Fitting a minibinder to a bacterial pterin dehydratase

A phenylalanine projecting from a helix was the most distinctive residue of the site on this target, a putative pterin-4-alpha-carbinolamine dehydratase from bacteria. Alongside the helix ran a strand with backbone groups available for hydrogen bonding.

Target sequence: MMITEEEATTMTEPSNAESDDQPQNEGLTDDEVRAALGRLPGWQLRDGALRRRFEFADFAEAFAFMSRVAPLAEAANHHPDWSNSYNVVTVDLISHDAGTLTMRDTDLAAAIQRVA

The starting minibinder, 87 residues long: NVFEMEVKALESVDEELVLRLVKFIERELKAQGFEVKAKIVFSKEKPEVPNPEDEGLPLVTMREEEDGVRKLRVYLANSEPLKSLAQ

Backbone model:
Amino acid sequence: MMITEEEATTMTEPSNAESDDQPQNEGLTDDEVRAALGRLPGWQLRDGALRRRFEFADFAEAFAFMSRVAPLAEAANHHPDWSNSYNVVTVDLISHDAGTLTMRDTDLAAAIQRVA
Amino acid sequence: NVFEMEVKALESVDEELVLRLVKFIERELKAQGFEVKAKIVFSKEKPEVPNPEDEGLPLVTMREEEDGVRKLRVYLANSEPLKSLAQ
Repeated sequence: MMITEEEATTMTEPSNAESDDQPQNEGLTDDEVRAALGRLPGWQLRDGALRRRFEFADFAEAFAFMSRVAPLAEAANHHPDWSNSYNVVTVDLISHDAGTLTMRDTDLAAAIQRVA
Repeated sequence: NVFEMEVKALESVDEELVLRLVKFIERELKAQGFEVKAKIVFSKEKPEVPNPEDEGLPLVTMREEEDGVRKLRVYLANSEPLKSLAQ
């Protein structure tokens, strides 16, 4: 028996792993938000939420966009706070249950960006 | 998967254009796999809008309510924004 338990005990991974086990539900760090915004052109951090304004040629195009987003929100089980005014759609994303941004917000923003 | 749509329109708004708007919204959402239940109300009183800056335009909000029901609320105070759908 030549294995030392000290080498095994230096692996405090269990305590670290608990923090890493729920990335989808945990609030993002400032660095994680910054990195995500670097991949999300046109999105802004406003009052703790991700916000983007989309402009279209008319209402029909604006609502067609909203219709493309609806199944994405359903599949993610995560729904934006959003509104439309004629040719403009404003989307706010925040995880209300967490009170801050999580990966659900940045993942949905990326998905929305692809259908815009 | 069901959207409950509530349309509040001023009586002065062209009813035919409102119905075309409702059918357009239903068609777009049904194409995405949703069922739509619509309720249309015409009233003499101007609909209350969430943001006064948006008064007079078609306003659509889409959000999950407390009970998990998806709501569309459409507020219409004039027919002008609907004319593009008639084309």

All structures were computed, and every statement about binding rests on a prediction for the interface, not a measurement.

In the starting model, the binder's first helix covered target Phe59 and the prominent Phe63, while its third strand followed the target strand from Trp82 to Ser85. Each design introduced substitutions into the best binder so far, called the reference, and was compared with it.

The first substitution, Asp54→His, changed a loop residue that only grazed target Ser85. The design scored level with the reference and was not kept. Histidine found no lasting contact, suggesting that neither side chain contributed much.

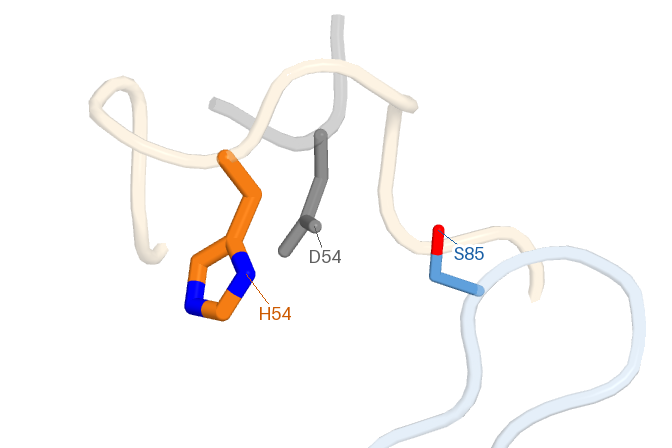
Asp54→His beside target Ser85, with the old side chain in gray, the new one in orange and the target residue in blue. In every panel, a dashed line is a polar contact in that particular model; the discussion ignores those that don't recur across predictions.

Asn1→Trp/Arg70→Gly altered two neighbors of target Glu74, which the asparagine brushed and the arginine held in a salt bridge. The pair was expected to reduce affinity. Tryptophan lay against the glutamate, but glycine made no stable contact, so the new packing probably failed to repay the lost charge pair.

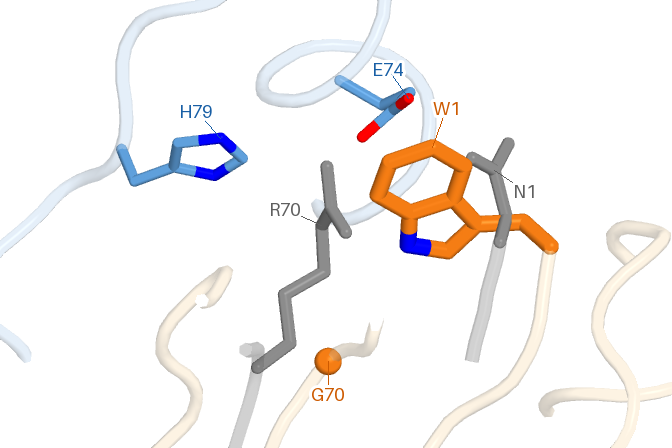
Asn1→Trp/Arg70→Gly with target Glu74 and His79.

In Phe24→Gln/Leu59→Asn, the original phenylalanine rested on target Phe59, Ala60 and Phe63, and the leucine on target Ser85. This design scored far below the reference, and no reliable bound arrangement emerged. Polar amides are poor replacements for hydrophobic packing, a likely cause, although the two effects could not be separated.

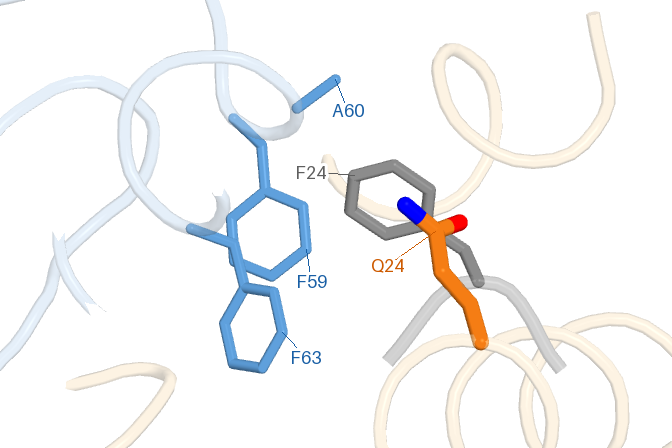
Phe24→Gln with target Phe59, Ala60 and Phe63.

Glu28→Leu/Arg70→Lys replaced a helix residue lying against target Phe63 and the arginine paired with target Glu74. Predicted affinity was essentially unchanged. Leucine touched target Phe63 and Ala64, lysine preserved the salt bridge, and binder Leu57 gained contact with target Tyr86. Either positive side chain appeared adequate at position 70.

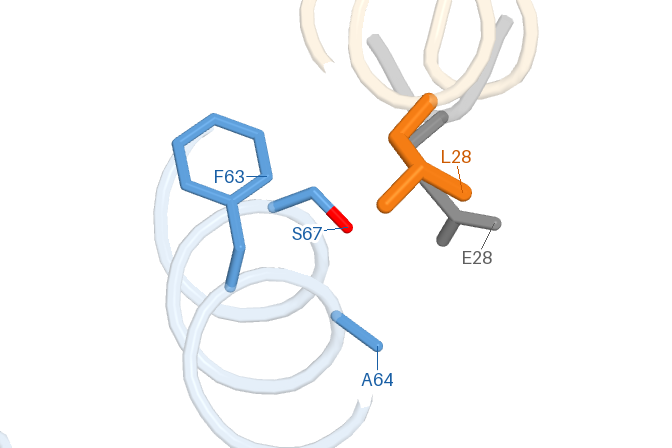
Glu28→Leu with target Phe63, Ala64 and Ser67.

Binder Thr61 contacted target Ser83, and binder Pro81 contacted target Tyr86. With Thr61→Ile/Pro81→Leu, the design scored about the same as the reference. Isoleucine only skimmed target Trp82 and Ser83, while leucine settled on target Phe59. Both positions may have been tolerant, or a gain may have offset a loss.

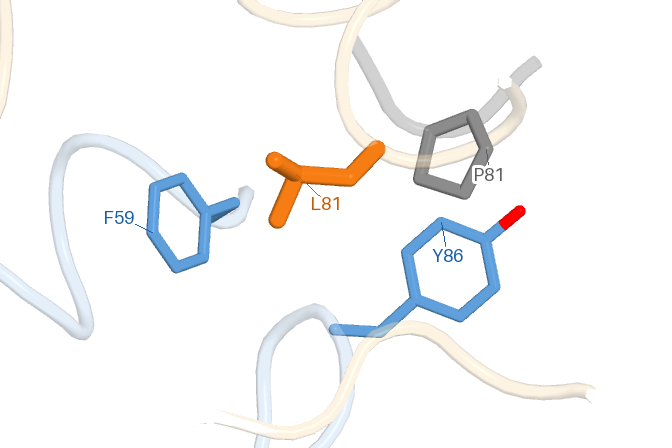
Pro81→Leu with target Phe59 and Tyr86.

Leu29→Arg/Leu59→Gly exchanged a helix leucine touching target Phe63 and Ser67 and the strand leucine touching target Ser85. A large reduction in affinity was expected, and the binder could not be placed with confidence. A charge beside the aromatic ring, a strand loosened by glycine, or both could have been responsible.

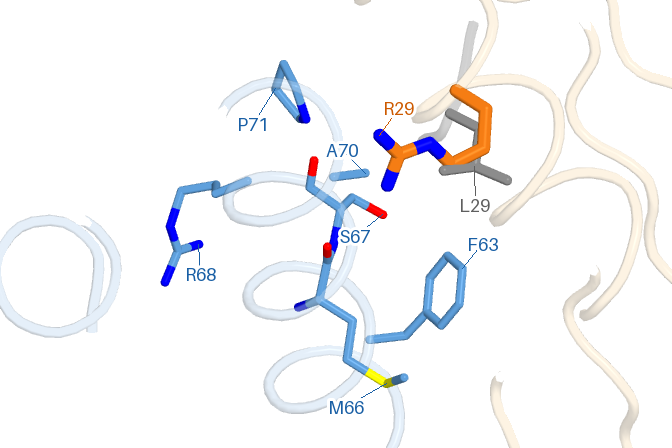
Leu29→Arg, overlaid on the earlier design's pose, with target Phe63, Met66, Ser67 and their neighbors.

Phe34→Asp/Ser84→Asn involved two loop residues. The phenylalanine covered target Ala70, Pro71 and Glu74, whereas the serine hardly reached target Asp58 and Tyr86. The design scored far below the reference and gave no dependable complex. Aspartate was the likelier cause, since it would remove the ring and bring a negative charge near the target glutamate, but it was not tested alone.

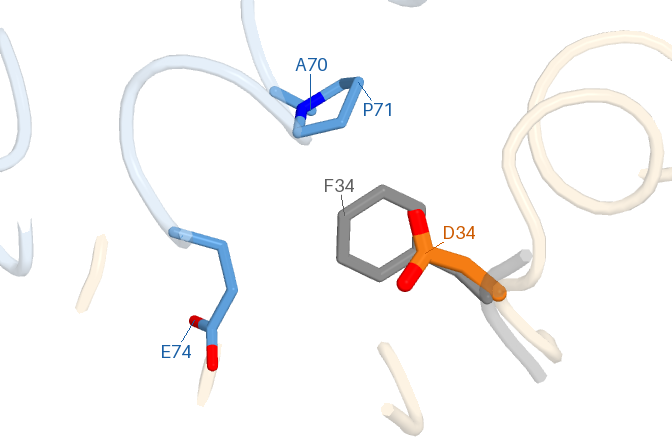
Phe34→Asp with target Ala70, Pro71 and Glu74.

Pro58→Glu changed a strand residue that leaned on target Tyr86 and shared a backbone hydrogen bond with it. Expected affinity hardly moved. Glutamate made only glancing contact with target Asn84, so the proline's interactions seemed dispensable.

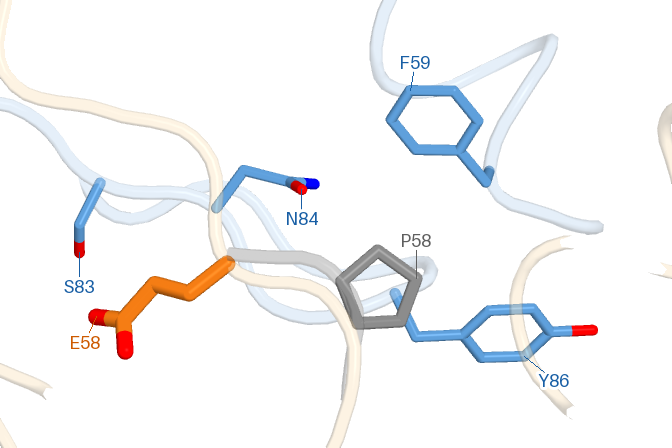
Pro58→Glu with target Phe59, Ser83, Asn84 and Tyr86.

Glu28→Tyr put an aromatic ring where glutamate had met target Phe63. It scored below the reference, even though tyrosine reached target Ala64 and Ser67 as well as Phe63. The contacts did not explain the decline. Since leucine had been tolerated, the larger ring may have fitted awkwardly.

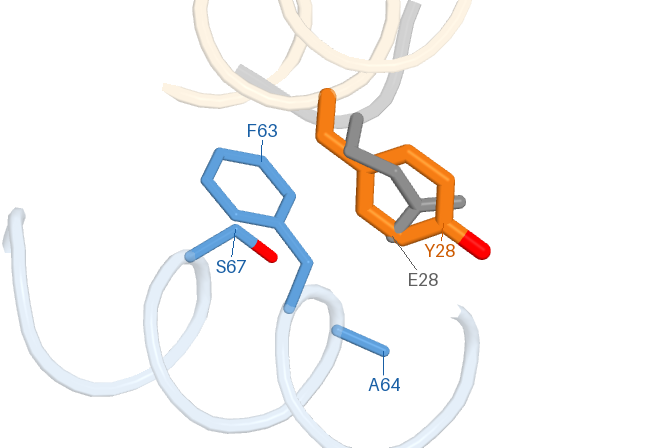
Glu28→Tyr with target Phe63, Ala64 and Ser67.

Asn1→His/Val60→Pro combined the terminal residue near target Glu74 with a strand valine. That valine touched target Phe59, Phe63 and Asn84, and its backbone hydrogen-bonded to that of Asn84. The substitutions were expected to reduce affinity greatly, and the binding mode became uncertain. Proline lacks an amide hydrogen and distorts strands, so it plausibly disrupted the pairing.

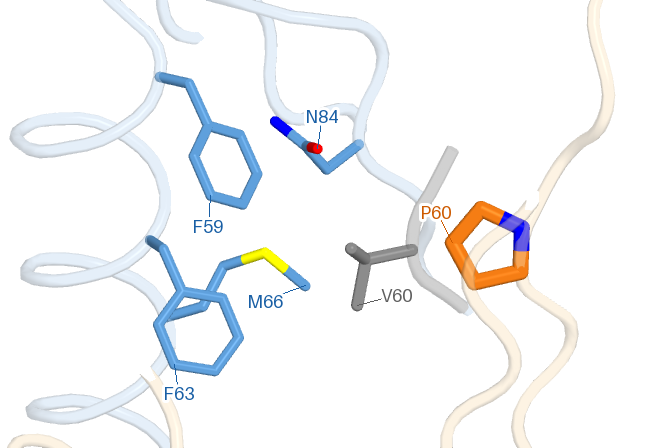
Val60→Pro, overlaid on the earlier design's pose, with target Phe59, Phe63, Met66 and Asn84.

Phe3→Ile/Val60→Phe replaced the same valine together with a phenylalanine resting on target Ala70. This design also scored far below the reference, without a trustworthy model of the complex. A ring at position 60 may have been too bulky for the space beside the target phenylalanines, though the change at position 3 could have contributed.

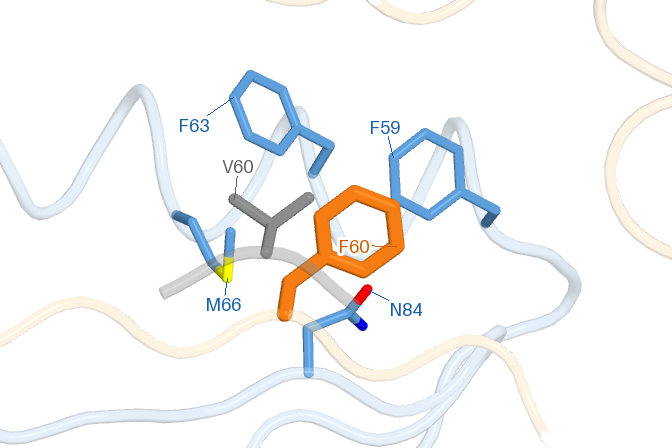
Val60→Phe with target Phe59, Phe63, Met66 and Asn84.

Asp54→Phe/Glu64→Lys, still made in the starting binder, changed the aspartate near target Ser85 and a glutamate that lay against target His79 and hydrogen-bonded to it. The design scored above the reference and took its place. Phenylalanine packed against Ser85, while lysine stayed against His79 and formed a salt bridge with target Glu74. Reversing a negative charge near that glutamate offered a reasonable explanation, although this comparison could not divide the credit.

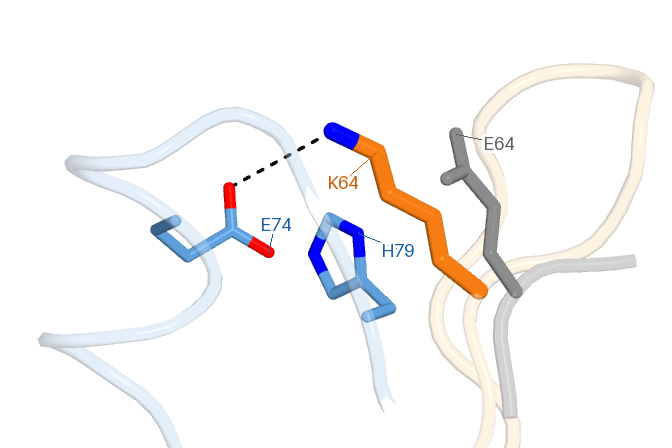
Glu64→Lys with target Glu74 and His79.

Leu21→Ile shifted the branch point of a helix side chain touching target Phe59. The result was comparable to the new reference. Isoleucine held no persistent contact, and binder Phe54 slipped off target Ser85, which suggested that neither interaction was essential.

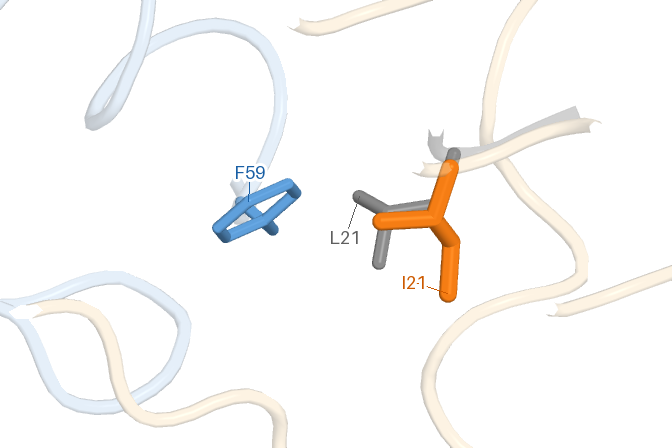
Leu21→Ile with target Phe59.

Leu29→Gly removed the side chain lying on target Phe63 and Ser67. By itself, this substitution was expected to reduce affinity sharply, and no convincing bound structure remained. Glycine probably left a cavity and weakened the helix. Together with the earlier arginine design, it pointed to a need for hydrophobic bulk here.

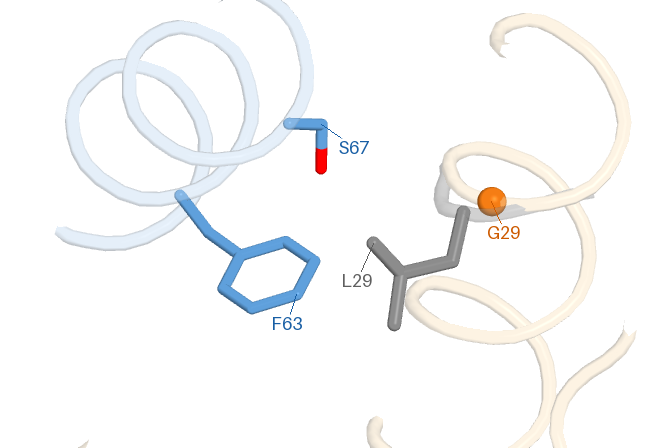
Leu29→Gly with target Phe63 and Ser67.

Pro81→Val changed a loop proline that, in this reference, only brushed target Tyr86. The design scored neither clearly above nor below the reference and was set aside. Valine made fuller contact with the tyrosine, apparently to little benefit.

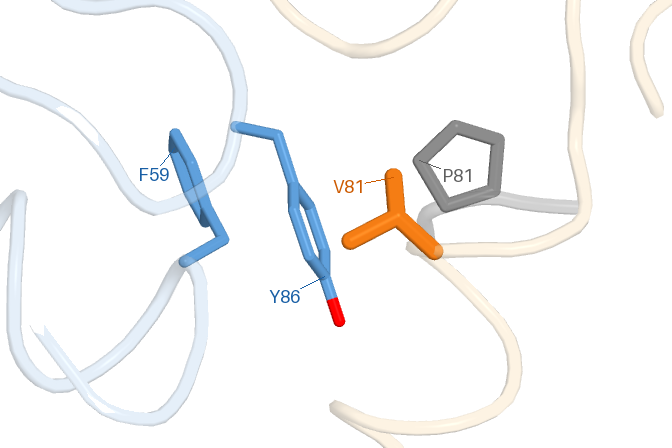
Pro81→Val with target Phe59 and Tyr86.

Met62→Gln replaced a strand residue nestled among target Phe63, Met66 and Trp82, with a backbone hydrogen bond to the tryptophan. Predicted affinity fell. Glutamine scarcely reached Trp82, binder Val60 lost target Phe63, and binder Lys64 lost its salt bridge. A polar amide seemed ill suited to this hydrophobic patch, with effects that spread along the strand.

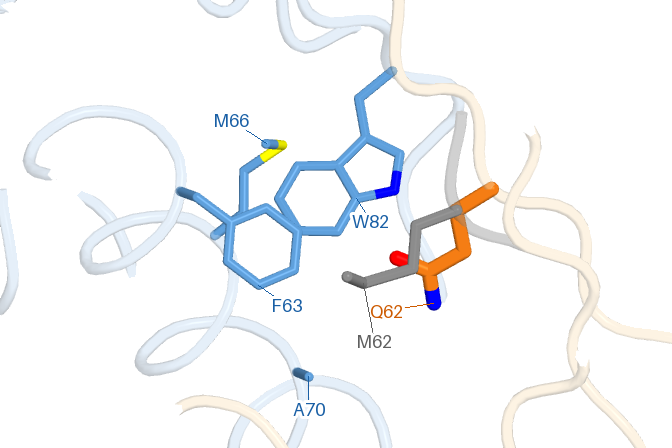
Met62→Gln with target Phe63, Met66, Ala70 and Trp82.

Pro58→Leu altered a proline that by now sat only loosely against target Asn84, Ser85 and Tyr86. It was expected to enhance affinity, and the design became the reference. Leucine reached target Phe59, probably extending the cover over that ring in a way that proline and glutamate had not.

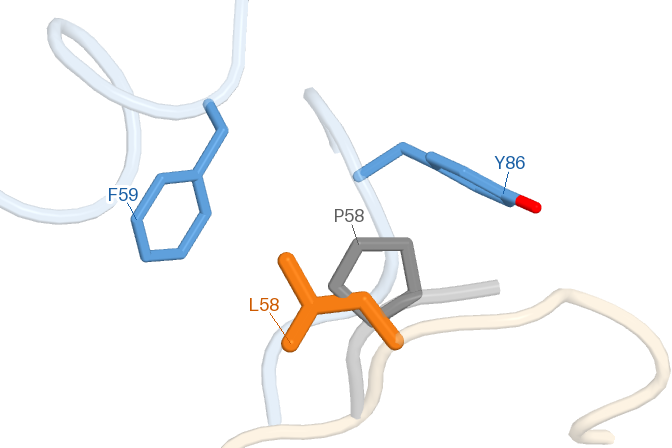
Pro58→Leu with target Phe59 and Tyr86.

Phe54→Asp/Pro81→Val changed residues then resting on target Ser85 and Tyr86, respectively. The design scored on a par with the reference, which was retained. The restored aspartate hydrogen-bonded to the serine, and valine maintained contact with the tyrosine. Because valine alone had been neutral, this hinted that binder Lys64 mattered more than Phe54 in their earlier joint gain.

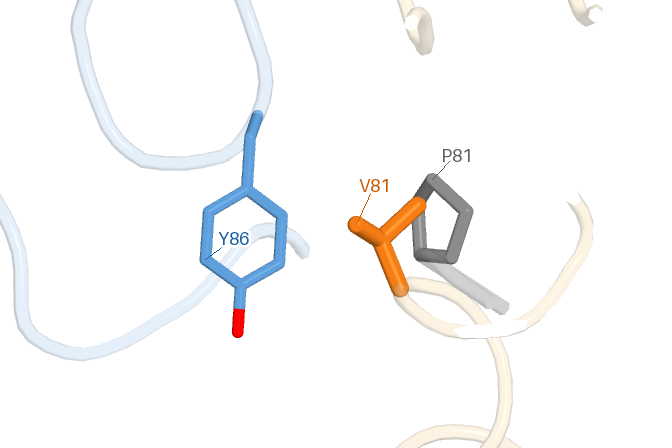
Pro81→Val with target Tyr86.

Leu58→Gln/Asn78→Glu replaced the leucine on target Phe59 and a loop asparagine with no regular target contact. The design scored above the reference and was adopted. Glutamine lay against both target Phe59 and Tyr86, binder Glu78 formed no lasting contact, and binder Arg63 gained a salt bridge with target Asp81. The wider packing or the new charge pair may have helped, but neither substitution was tested alone.

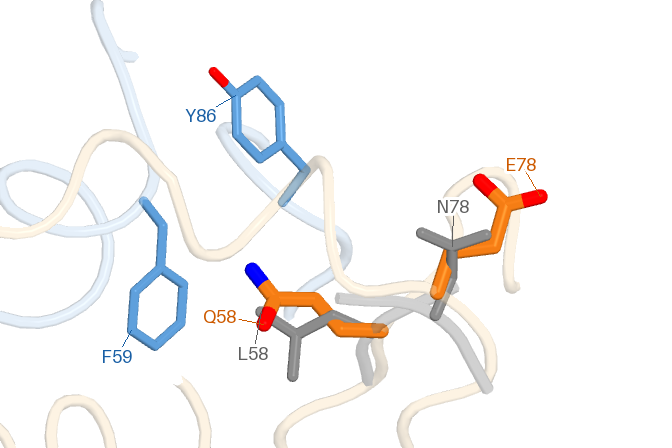
Leu58→Gln/Asn78→Glu with target Phe59 and Tyr86.

This last design was the best overall. It carried Asp54→Phe/Pro58→Gln/Glu64→Lys/Asn78→Glu, scored far above the starting binder and had a confidently predicted interface.

Its sequence: NVFEMEVKALESVDEELVLRLVKFIERELKAQGFEVKAKIVFSKEKPEVPNPEFEGLQLVTMRKEEDGVRKLRVYLAESEPLKSLAQ

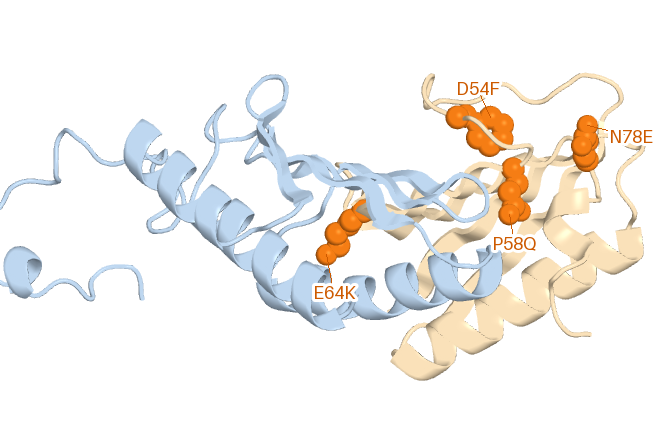
The final complex, with the target in pale blue, the binder in pale orange and side chains that differ from the start as orange spheres.

For this target, the predictions favored hydrophobic cover over the helix bearing Phe59 and Phe63, joined to backbone hydrogen bonds with target Trp82 and Asn84. Single substitutions supported leucine at binder position 29 and methionine at 62. Paired substitutions argued less directly for aromatic rings at 24 and 34 and a compact, strand-forming valine at 60. Around this core, the predictions favored positive side chains at binder positions 64 and 70, facing target Glu74, and an uncharged side chain at 58 able to reach target Phe59. Binder positions 54 and 81 accepted varied chemistry. The predictions weighed against polar residues or glycine in the hydrophobic core, proline or a large ring at 60, tyrosine at 28, and loss of the positive charge at 70.